# Shaping a minibinder against a DUF3558 protein

The target is a DUF3558 domain-containing protein from Pseudonocardiaceae: MKTAAFLVLAFLALTGCSSPAPTAAPPSSGTPTSTSTPPGPSRSLAEVDPCALLTGPDLAPILKDTAPDPRRDNADGHIGCAWGDGEFRGVWLSFATGDVPEFKRQVPVGTRQGGVVEELEYTCDVRVDIDGVGIDLRAVASDKVDWCPEATAALTAAVGRLGW

The starting design was a 79-residue minibinder: QSPFEDFLEMAYEYVIKNFGYDEEEKRRIVRKMAKRFLKENGLSFIFDDDDDDDDDDDELLSALVDYLLSILEEKKKNQ

The predicted pose of the binder on its target:
Amino acid sequence: MKTAAFLVLAFLALTGCSSPAPTAAPPSSGTPTSTSTPPGPSRSLAEVDPCALLTGPDLAPILKDTAPDPRRDNADGHIGCAWGDGEFRGVWLSFATGDVPEFKRQVPVGTRQGGVVEELEYTCDVRVDIDGVGIDLRAVASDKVDWCPEATAALTAAVGRLGW
Amino acid sequence: QSPFEDFLEMAYEYVIKNFGYDEEEKRRIVRKMAKRFLKENGLSFIFDDDDDDDDDDDELLSALVDYLLSILEEKKKNQ
């Protein structure tokens, strides 16, 4: 049992790995003609379906060939959607009310000011707050690159479809 | 940084910091990650290559998964 784990550690020291070659893929996709926030109750979380806010093209810069396989991730005080699994690539989008985290740096999200909440070797977490609701997107992928541009683009697309 | 250290950091960020998985699901994901990592590094002899349908079919791989989970949980405690 432990002997096999030990041998795996010894062999892995010799192995080289992939090159970072991310394509900068900035463009937001075209959306239907909605140009402004509709009047009424657009801030009710009960009416939000996070899994409908991102499409395959929005996710492709992060997920690449990984199937999106959307899954609802609803819990107390938060609703969300997760995409990806098992290929070391995932995207999580969530909506919550509550405390606004301190941003590590500001980034624009469409016409609004958002920020990076967490930045790690394989992760970027970006957020924008609209009318007291936090909209958060976390991207995790197996390449050692700055995922914040792609995460911000995806969050921008989701916010655009949301119409807030 | 070695390929194994890169793997551990990726697994930590993907599995441990993602609170959407229960313990069985974490184990399933780590098993998949470990199999792919071993194949990419020429170590597939550690498990049966045509074994895609059963999580409990390889004692050696299961022991490795147990070890990896223990390392990842220890890493979590040091955060």

The target site combines strand residues (R89, W92, E118, L120, T123, R138, V140, A141) with loop residues (G86, E87, F88, E121, Y122, S142, K144), mixing charged groups with aromatic and aliphatic surface. Every structure and binding effect here was computed, not measured. Each candidate was built on the best design so far, called the reference, and compared with it.

## Candidate 1: L43->W

L43->W enlarged a hydrophobic loop residue of the binder. The starting design had no reliably predicted placement on the target, so L43 had no known partners. With this change, the modelled complex seemed more loosely bound. The placement stayed uncertain, leaving no contacts to explain the decline, and leucine was kept.

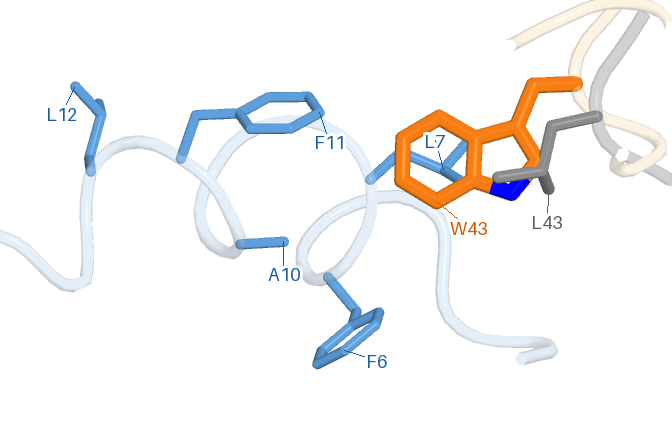
L43->W near target F6, L7 and F11, with the old side chain gray, the new one orange and target residues blue. Throughout, dashed lines are the polar contacts of just the one model drawn; some don't hold up in repeat predictions, and the text doesn't count them.

## Candidate 2: N18->R

N18->R put a long, positive side chain in the loop after the binder's helix 1, where asparagine had no assignable contacts. Predicted target engagement was comparable to the reference. R18 formed a salt bridge with target D73 and lay against W92, but these plausible pairings brought no overall gain, so the change was dropped.

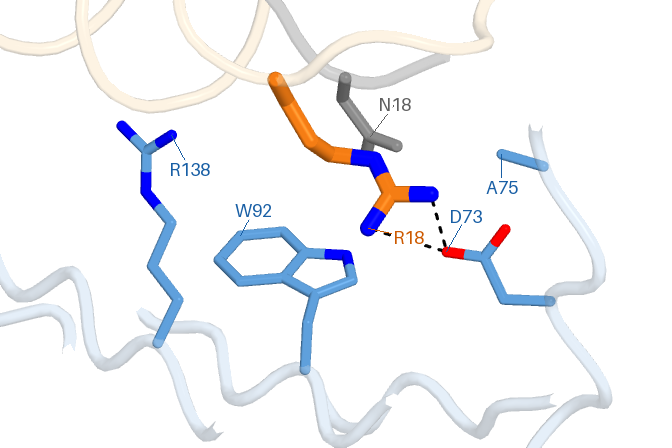
N18->R with target D73, W92 and R138.

## Candidate 3: V30->I, M33->K, K76->Q

V30->I and M33->K added bulk and charge to the binder's helix 2, while K76->Q removed a charge from helix 3. None of the old residues had established partners. Our model suggested that the trio hindered recognition of the target. Without a dependable binding mode, no single change could be blamed, and the starting design remained the reference.

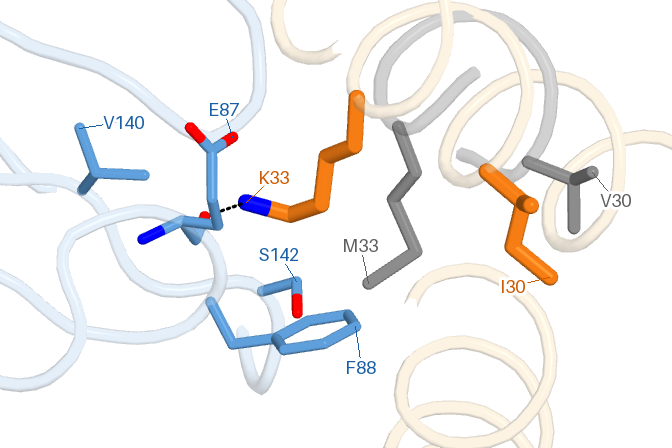
M33->K and V30->I with target E87, F88 and V140, the old binder overlaid on the new pose.

## Candidate 4: M10->F, F19->P, A63->I

M10->F put an aromatic ring on helix 1, F19->P stiffened the following loop, and A63->I enlarged a residue in helix 3. The old residues had no defined contacts either. With these changes, the predicted complex seemed far more tightly bound, and all three entered the reference.

Binder F10 now nestled against target F88, Y122, A141 and S142. I63 touched target L9, away from the main site, and P19 made no consistent contact. A rigid ring beside two target aromatics is an appealing explanation, although the proline could have helped by shaping the loop. Their contributions were not separated.

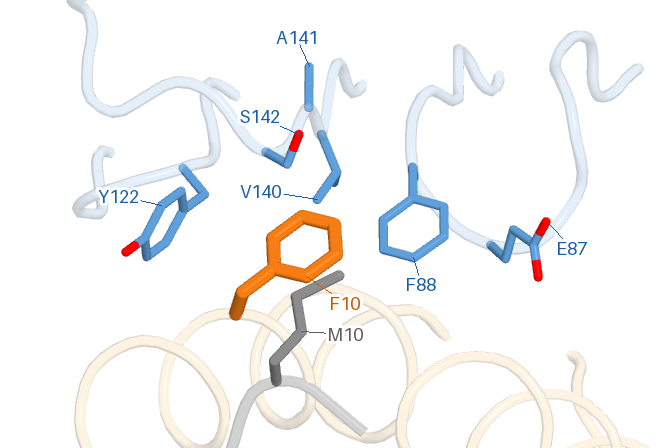
M10->F among target F88, Y122, A141 and S142.

## Candidate 5: M33->Q

M33->Q replaced a helix 2 methionine that rested against target E87. Predicted engagement improved over the reference, and the change was carried forward. Q33 hydrogen-bonded to the backbone of E87 and also leaned on F88. Glutamine has roughly methionine's reach but ends in an amide, so it probably suited this loop by satisfying a backbone group while still covering nearby surface.

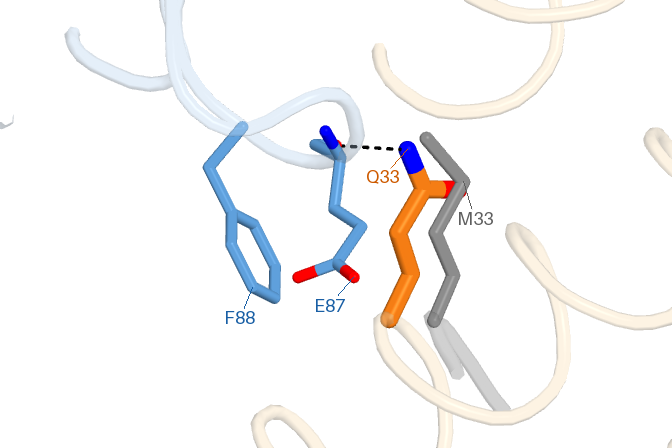
M33->Q beside target E87 and F88.

## Candidate 6: I29->L

I29->L exchanged one isomer for another in helix 2, at a position that only grazed target G86 and E87. Our model suggested that this greatly hindered recognition, and isoleucine stayed.

L29 brushed G86 alone, and the binder shifted. Its Y14 gained packing and a backbone hydrogen bond with target R89, but K32 lost contact with E87, and Q33 with F88. Isoleucine branches closer to the backbone than leucine, and that shape may have helped seat helix 2 against the target loop. A residue with little direct contact can still matter.

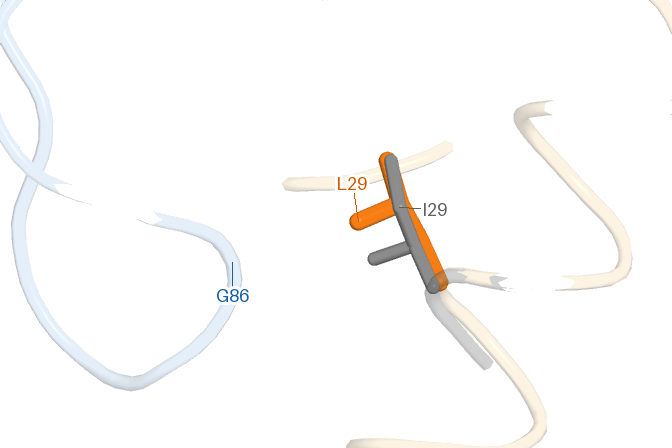
I29->L near target G86, the old binder overlaid on the new pose.

## Candidate 7: D6->S, E9->Y, K32->D

D6->S and E9->Y removed two acids from helix 1, and K32->D reversed a charge on helix 2. D6 had formed a salt bridge with target K144 while sitting near the like-charged E121. E9 had lain against E121 and Y122, and K32 against E87.

With these changes, the modelled complex seemed far more loosely bound, and they were discarded. No reliable placement remained. Losing the salt bridge and putting an acid beside E87 were both plausible costs, but neither was tested alone.

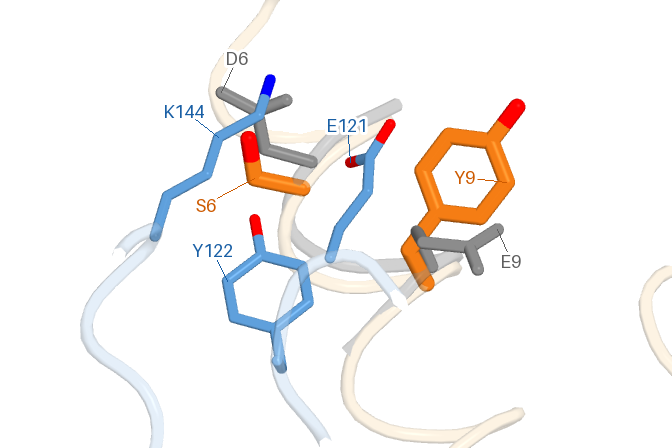
D6->S and E9->Y with target E121, Y122 and K144, the variant overlaid on the earlier pose.

## Candidate 8: K17->R

K17->R kept the positive charge of a helix 1 residue that paired with target E118 and lay across L120. Predicted engagement was about the same, so lysine stayed. R17 preserved both interactions, and a backbone hydrogen bond with target R138 appeared. Either residue apparently supplied what this spot needed: a hydrocarbon stem for the leucine and a positive tip for the glutamate.

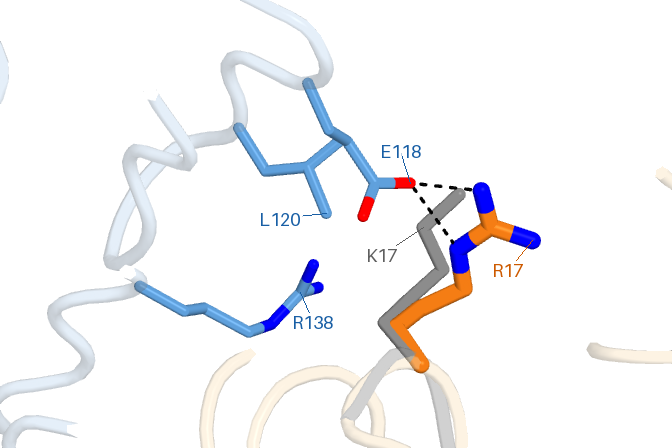
K17->R with target E118, L120 and R138, the old binder overlaid on the new pose.

## Candidate 9: E13->I, Y14->H, R36->Y

E13->I and Y14->H altered helix 1, and R36->Y altered helix 2. E13 had packed along target L120, E121 and Y122, hydrogen-bonding to the backbone of E121, Y122 and T123 and to the T123 side chain. Y14 had bonded to the backbone of G86 and E87 and touched both, along with F88, W92 and V140. R36 had rested on F88 and bonded to S142.

Our model suggested that the combination severely hindered recognition, and it was set aside. The placement became uncertain. Isoleucine's side chain cannot form glutamate's hydrogen bonds, a likely cost, but three well-connected residues had changed at once.

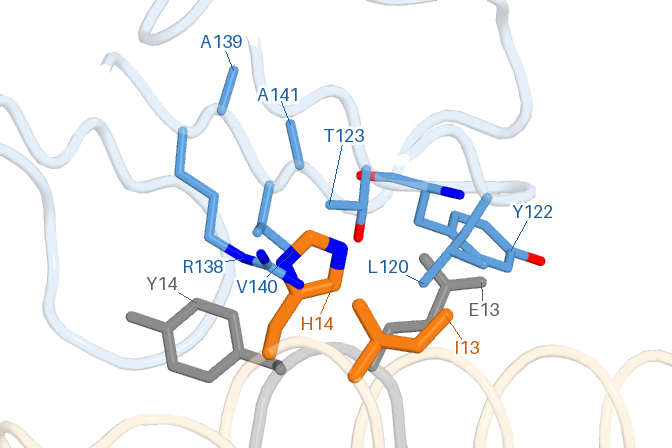
Y14->H and E13->I with target L120, Y122, T123 and V140, the variant overlaid on the earlier pose.

## Candidate 10: R28->Y

R28->Y swapped a charge for a ring in helix 2, where arginine had no persistent target contact. The predicted complex seemed just as tightly bound. Tyrosine found no lasting partner either, which probably explained the indifference, and the reference kept R28.

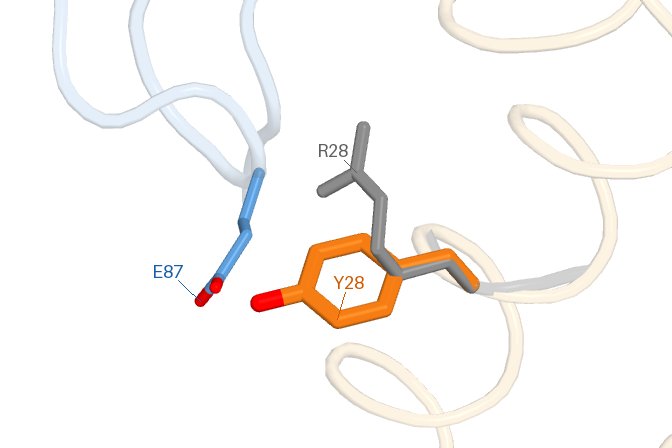
R28->Y near target E87, the old binder overlaid on the new pose.

## Candidate 11: E9->Y, F10->K, Y14->H

E9->Y, F10->K and Y14->H all fell on helix 1. E9 had touched target E121 and Y122, F10 the patch between F88 and Y122, and Y14 the G86 to F88 loop, W92 and V140. Predicted engagement was sharply reduced, and the reference stood.

The model no longer settled on a binding mode. Burying lysine's charge among aromatics would probably be costly. However, the other two changes had each appeared in an earlier losing combination, so the blame remained shared.

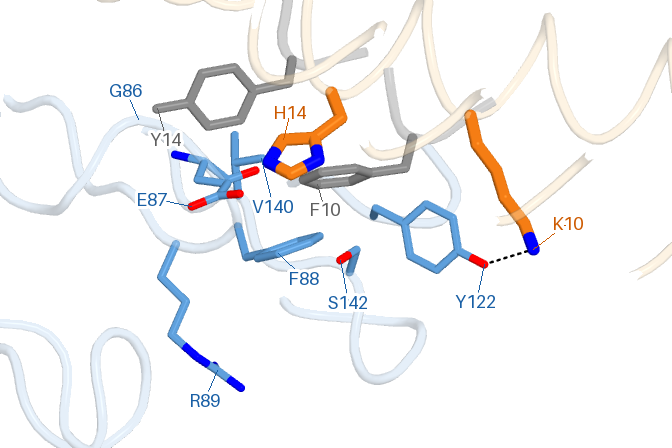
Y14->H and F10->K with target G86, E87, F88, Y122 and V140.

## Candidate 12: E13->D

E13->D shortened by one carbon the helix 1 acid that bonded to the target backbone from E121 to T123. Our model suggested that this strongly hindered recognition, and glutamate was retained. No trustworthy placement emerged. Because the charge was unchanged, geometry was the likely problem: aspartate may have been too short to reach those backbone groups while also packing along L120 and Y122.

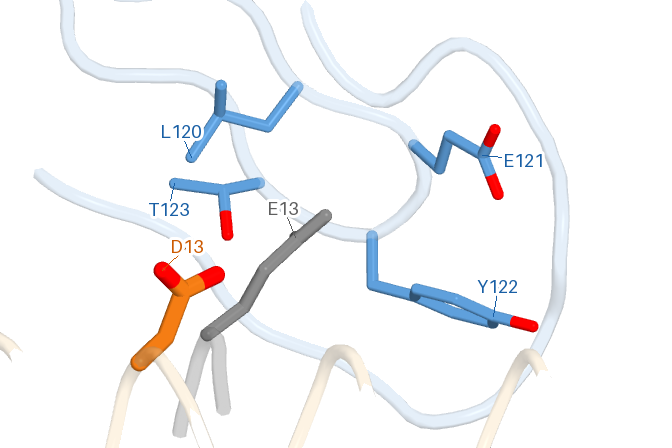
E13->D with target L120, E121, Y122 and T123, the variant overlaid on the earlier pose.

## Candidate 13: F10->L, E13->Q, I29->T

On helix 1, F10->L removed the ring beside target F88 and Y122, and E13->Q neutralized the acid facing E121 to T123. On helix 2, I29->T shrank the residue skimming G86 and E87. The modelled complex seemed much more loosely bound, and none was kept.

The binder again lacked a convincing placement. Glutamine matches glutamate's length but trades an accepting oxygen for a donor group, which could disrupt the hydrogen bonds. The other two changes could equally have contributed.

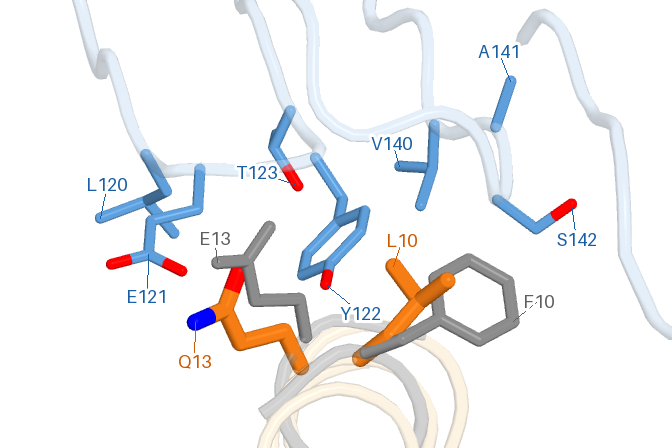
E13->Q and F10->L with target L120, Y122, T123 and A141, the variant overlaid on the earlier pose.

## Candidate 14: E13->K

E13->K reversed the charge of the helix 1 residue bonded to target E121, Y122 and T123. Predicted engagement fell far below the reference, which was retained. No dependable pose survived. Although the acidic E121 might look inviting for lysine, E13 had bonded to its backbone. Together with the aspartate result, this suggested a need for hydrogen-bond acceptors at the right distance.

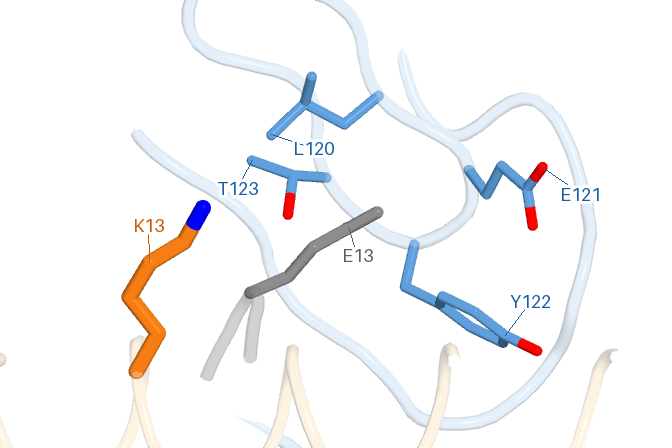
E13->K with target L120, E121, Y122 and T123, the variant overlaid on the earlier pose.

## Candidate 15: Y14->M, I46->L, L68->T

Y14->M replaced the helix 1 tyrosine that bonded to the backbone of target G86 and E87 and packed around F88, W92 and V140. I46->L in a loop and L68->T in helix 3 altered residues without regular target contacts. Our model suggested that the set enhanced recognition, and it became the reference.

M14 kept the packing on G86, E87, F88 and V140 but gave up W92 and the hydrogen bonds. Elsewhere on the binder, Y21 bonded to the G86 backbone, R28 formed a salt bridge with E87, and I29 settled against E87. Flexible methionine may have let these neighbors close around the loop. L46 and T68 still had no steady partners, but indirect effects could not be excluded.

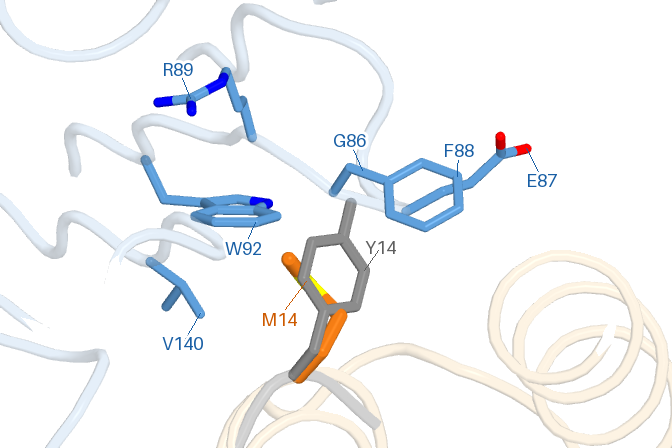
Y14->M with target G86, E87, F88, W92 and V140, the old binder overlaid on the new pose.

## The resulting design

Candidate 15 was best overall, with a confidently modelled interface and far better predicted binding than the start. It carried M10->F, Y14->M, F19->P, M33->Q, I46->L, A63->I and L68->T.

Its sequence was: QSPFEDFLEFAYEMVIKNPGYDEEEKRRIVRKQAKRFLKENGLSFLFDDDDDDDDDDDELLSILVDYTLSILEEKKKNQ

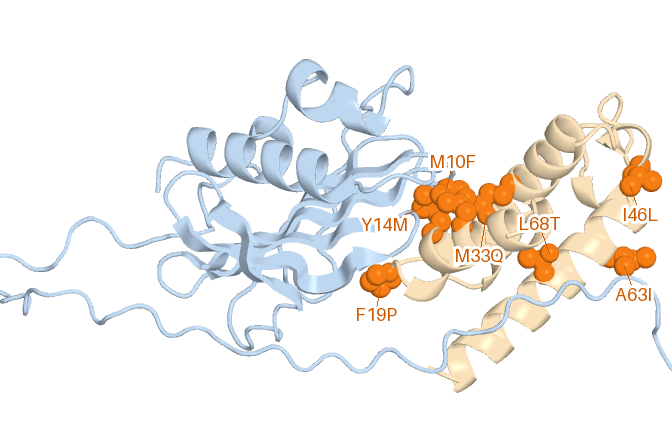
The whole complex, with the target pale blue, the binder pale orange and side chains that differ from the start as orange spheres.

## What this target wants

On the binder's helix 1, the predictions favor glutamate at 13, reaching the target backbone from E121 to T123. They also support an aromatic at 10 between F88 and Y122 and a flexible hydrophobe at 14 by V140, though neither was tested alone. Lysine or arginine at 17 suits E118, while D6 pairs with K144.

Around the target's G86 to F88 loop, the predictions favor isoleucine at 29 and glutamine at 33. Binder Y21 bonds to the G86 backbone, R28 and K32 pair with E87, and R36 bridges F88 and S142.

The clearest things to avoid are shortening E13, reversing its charge, and putting leucine at 29. Tyrosine at 9, lysine at 10, histidine at 14 and aspartate at 32 deserve caution too, though they were predicted to do poorly only in combinations.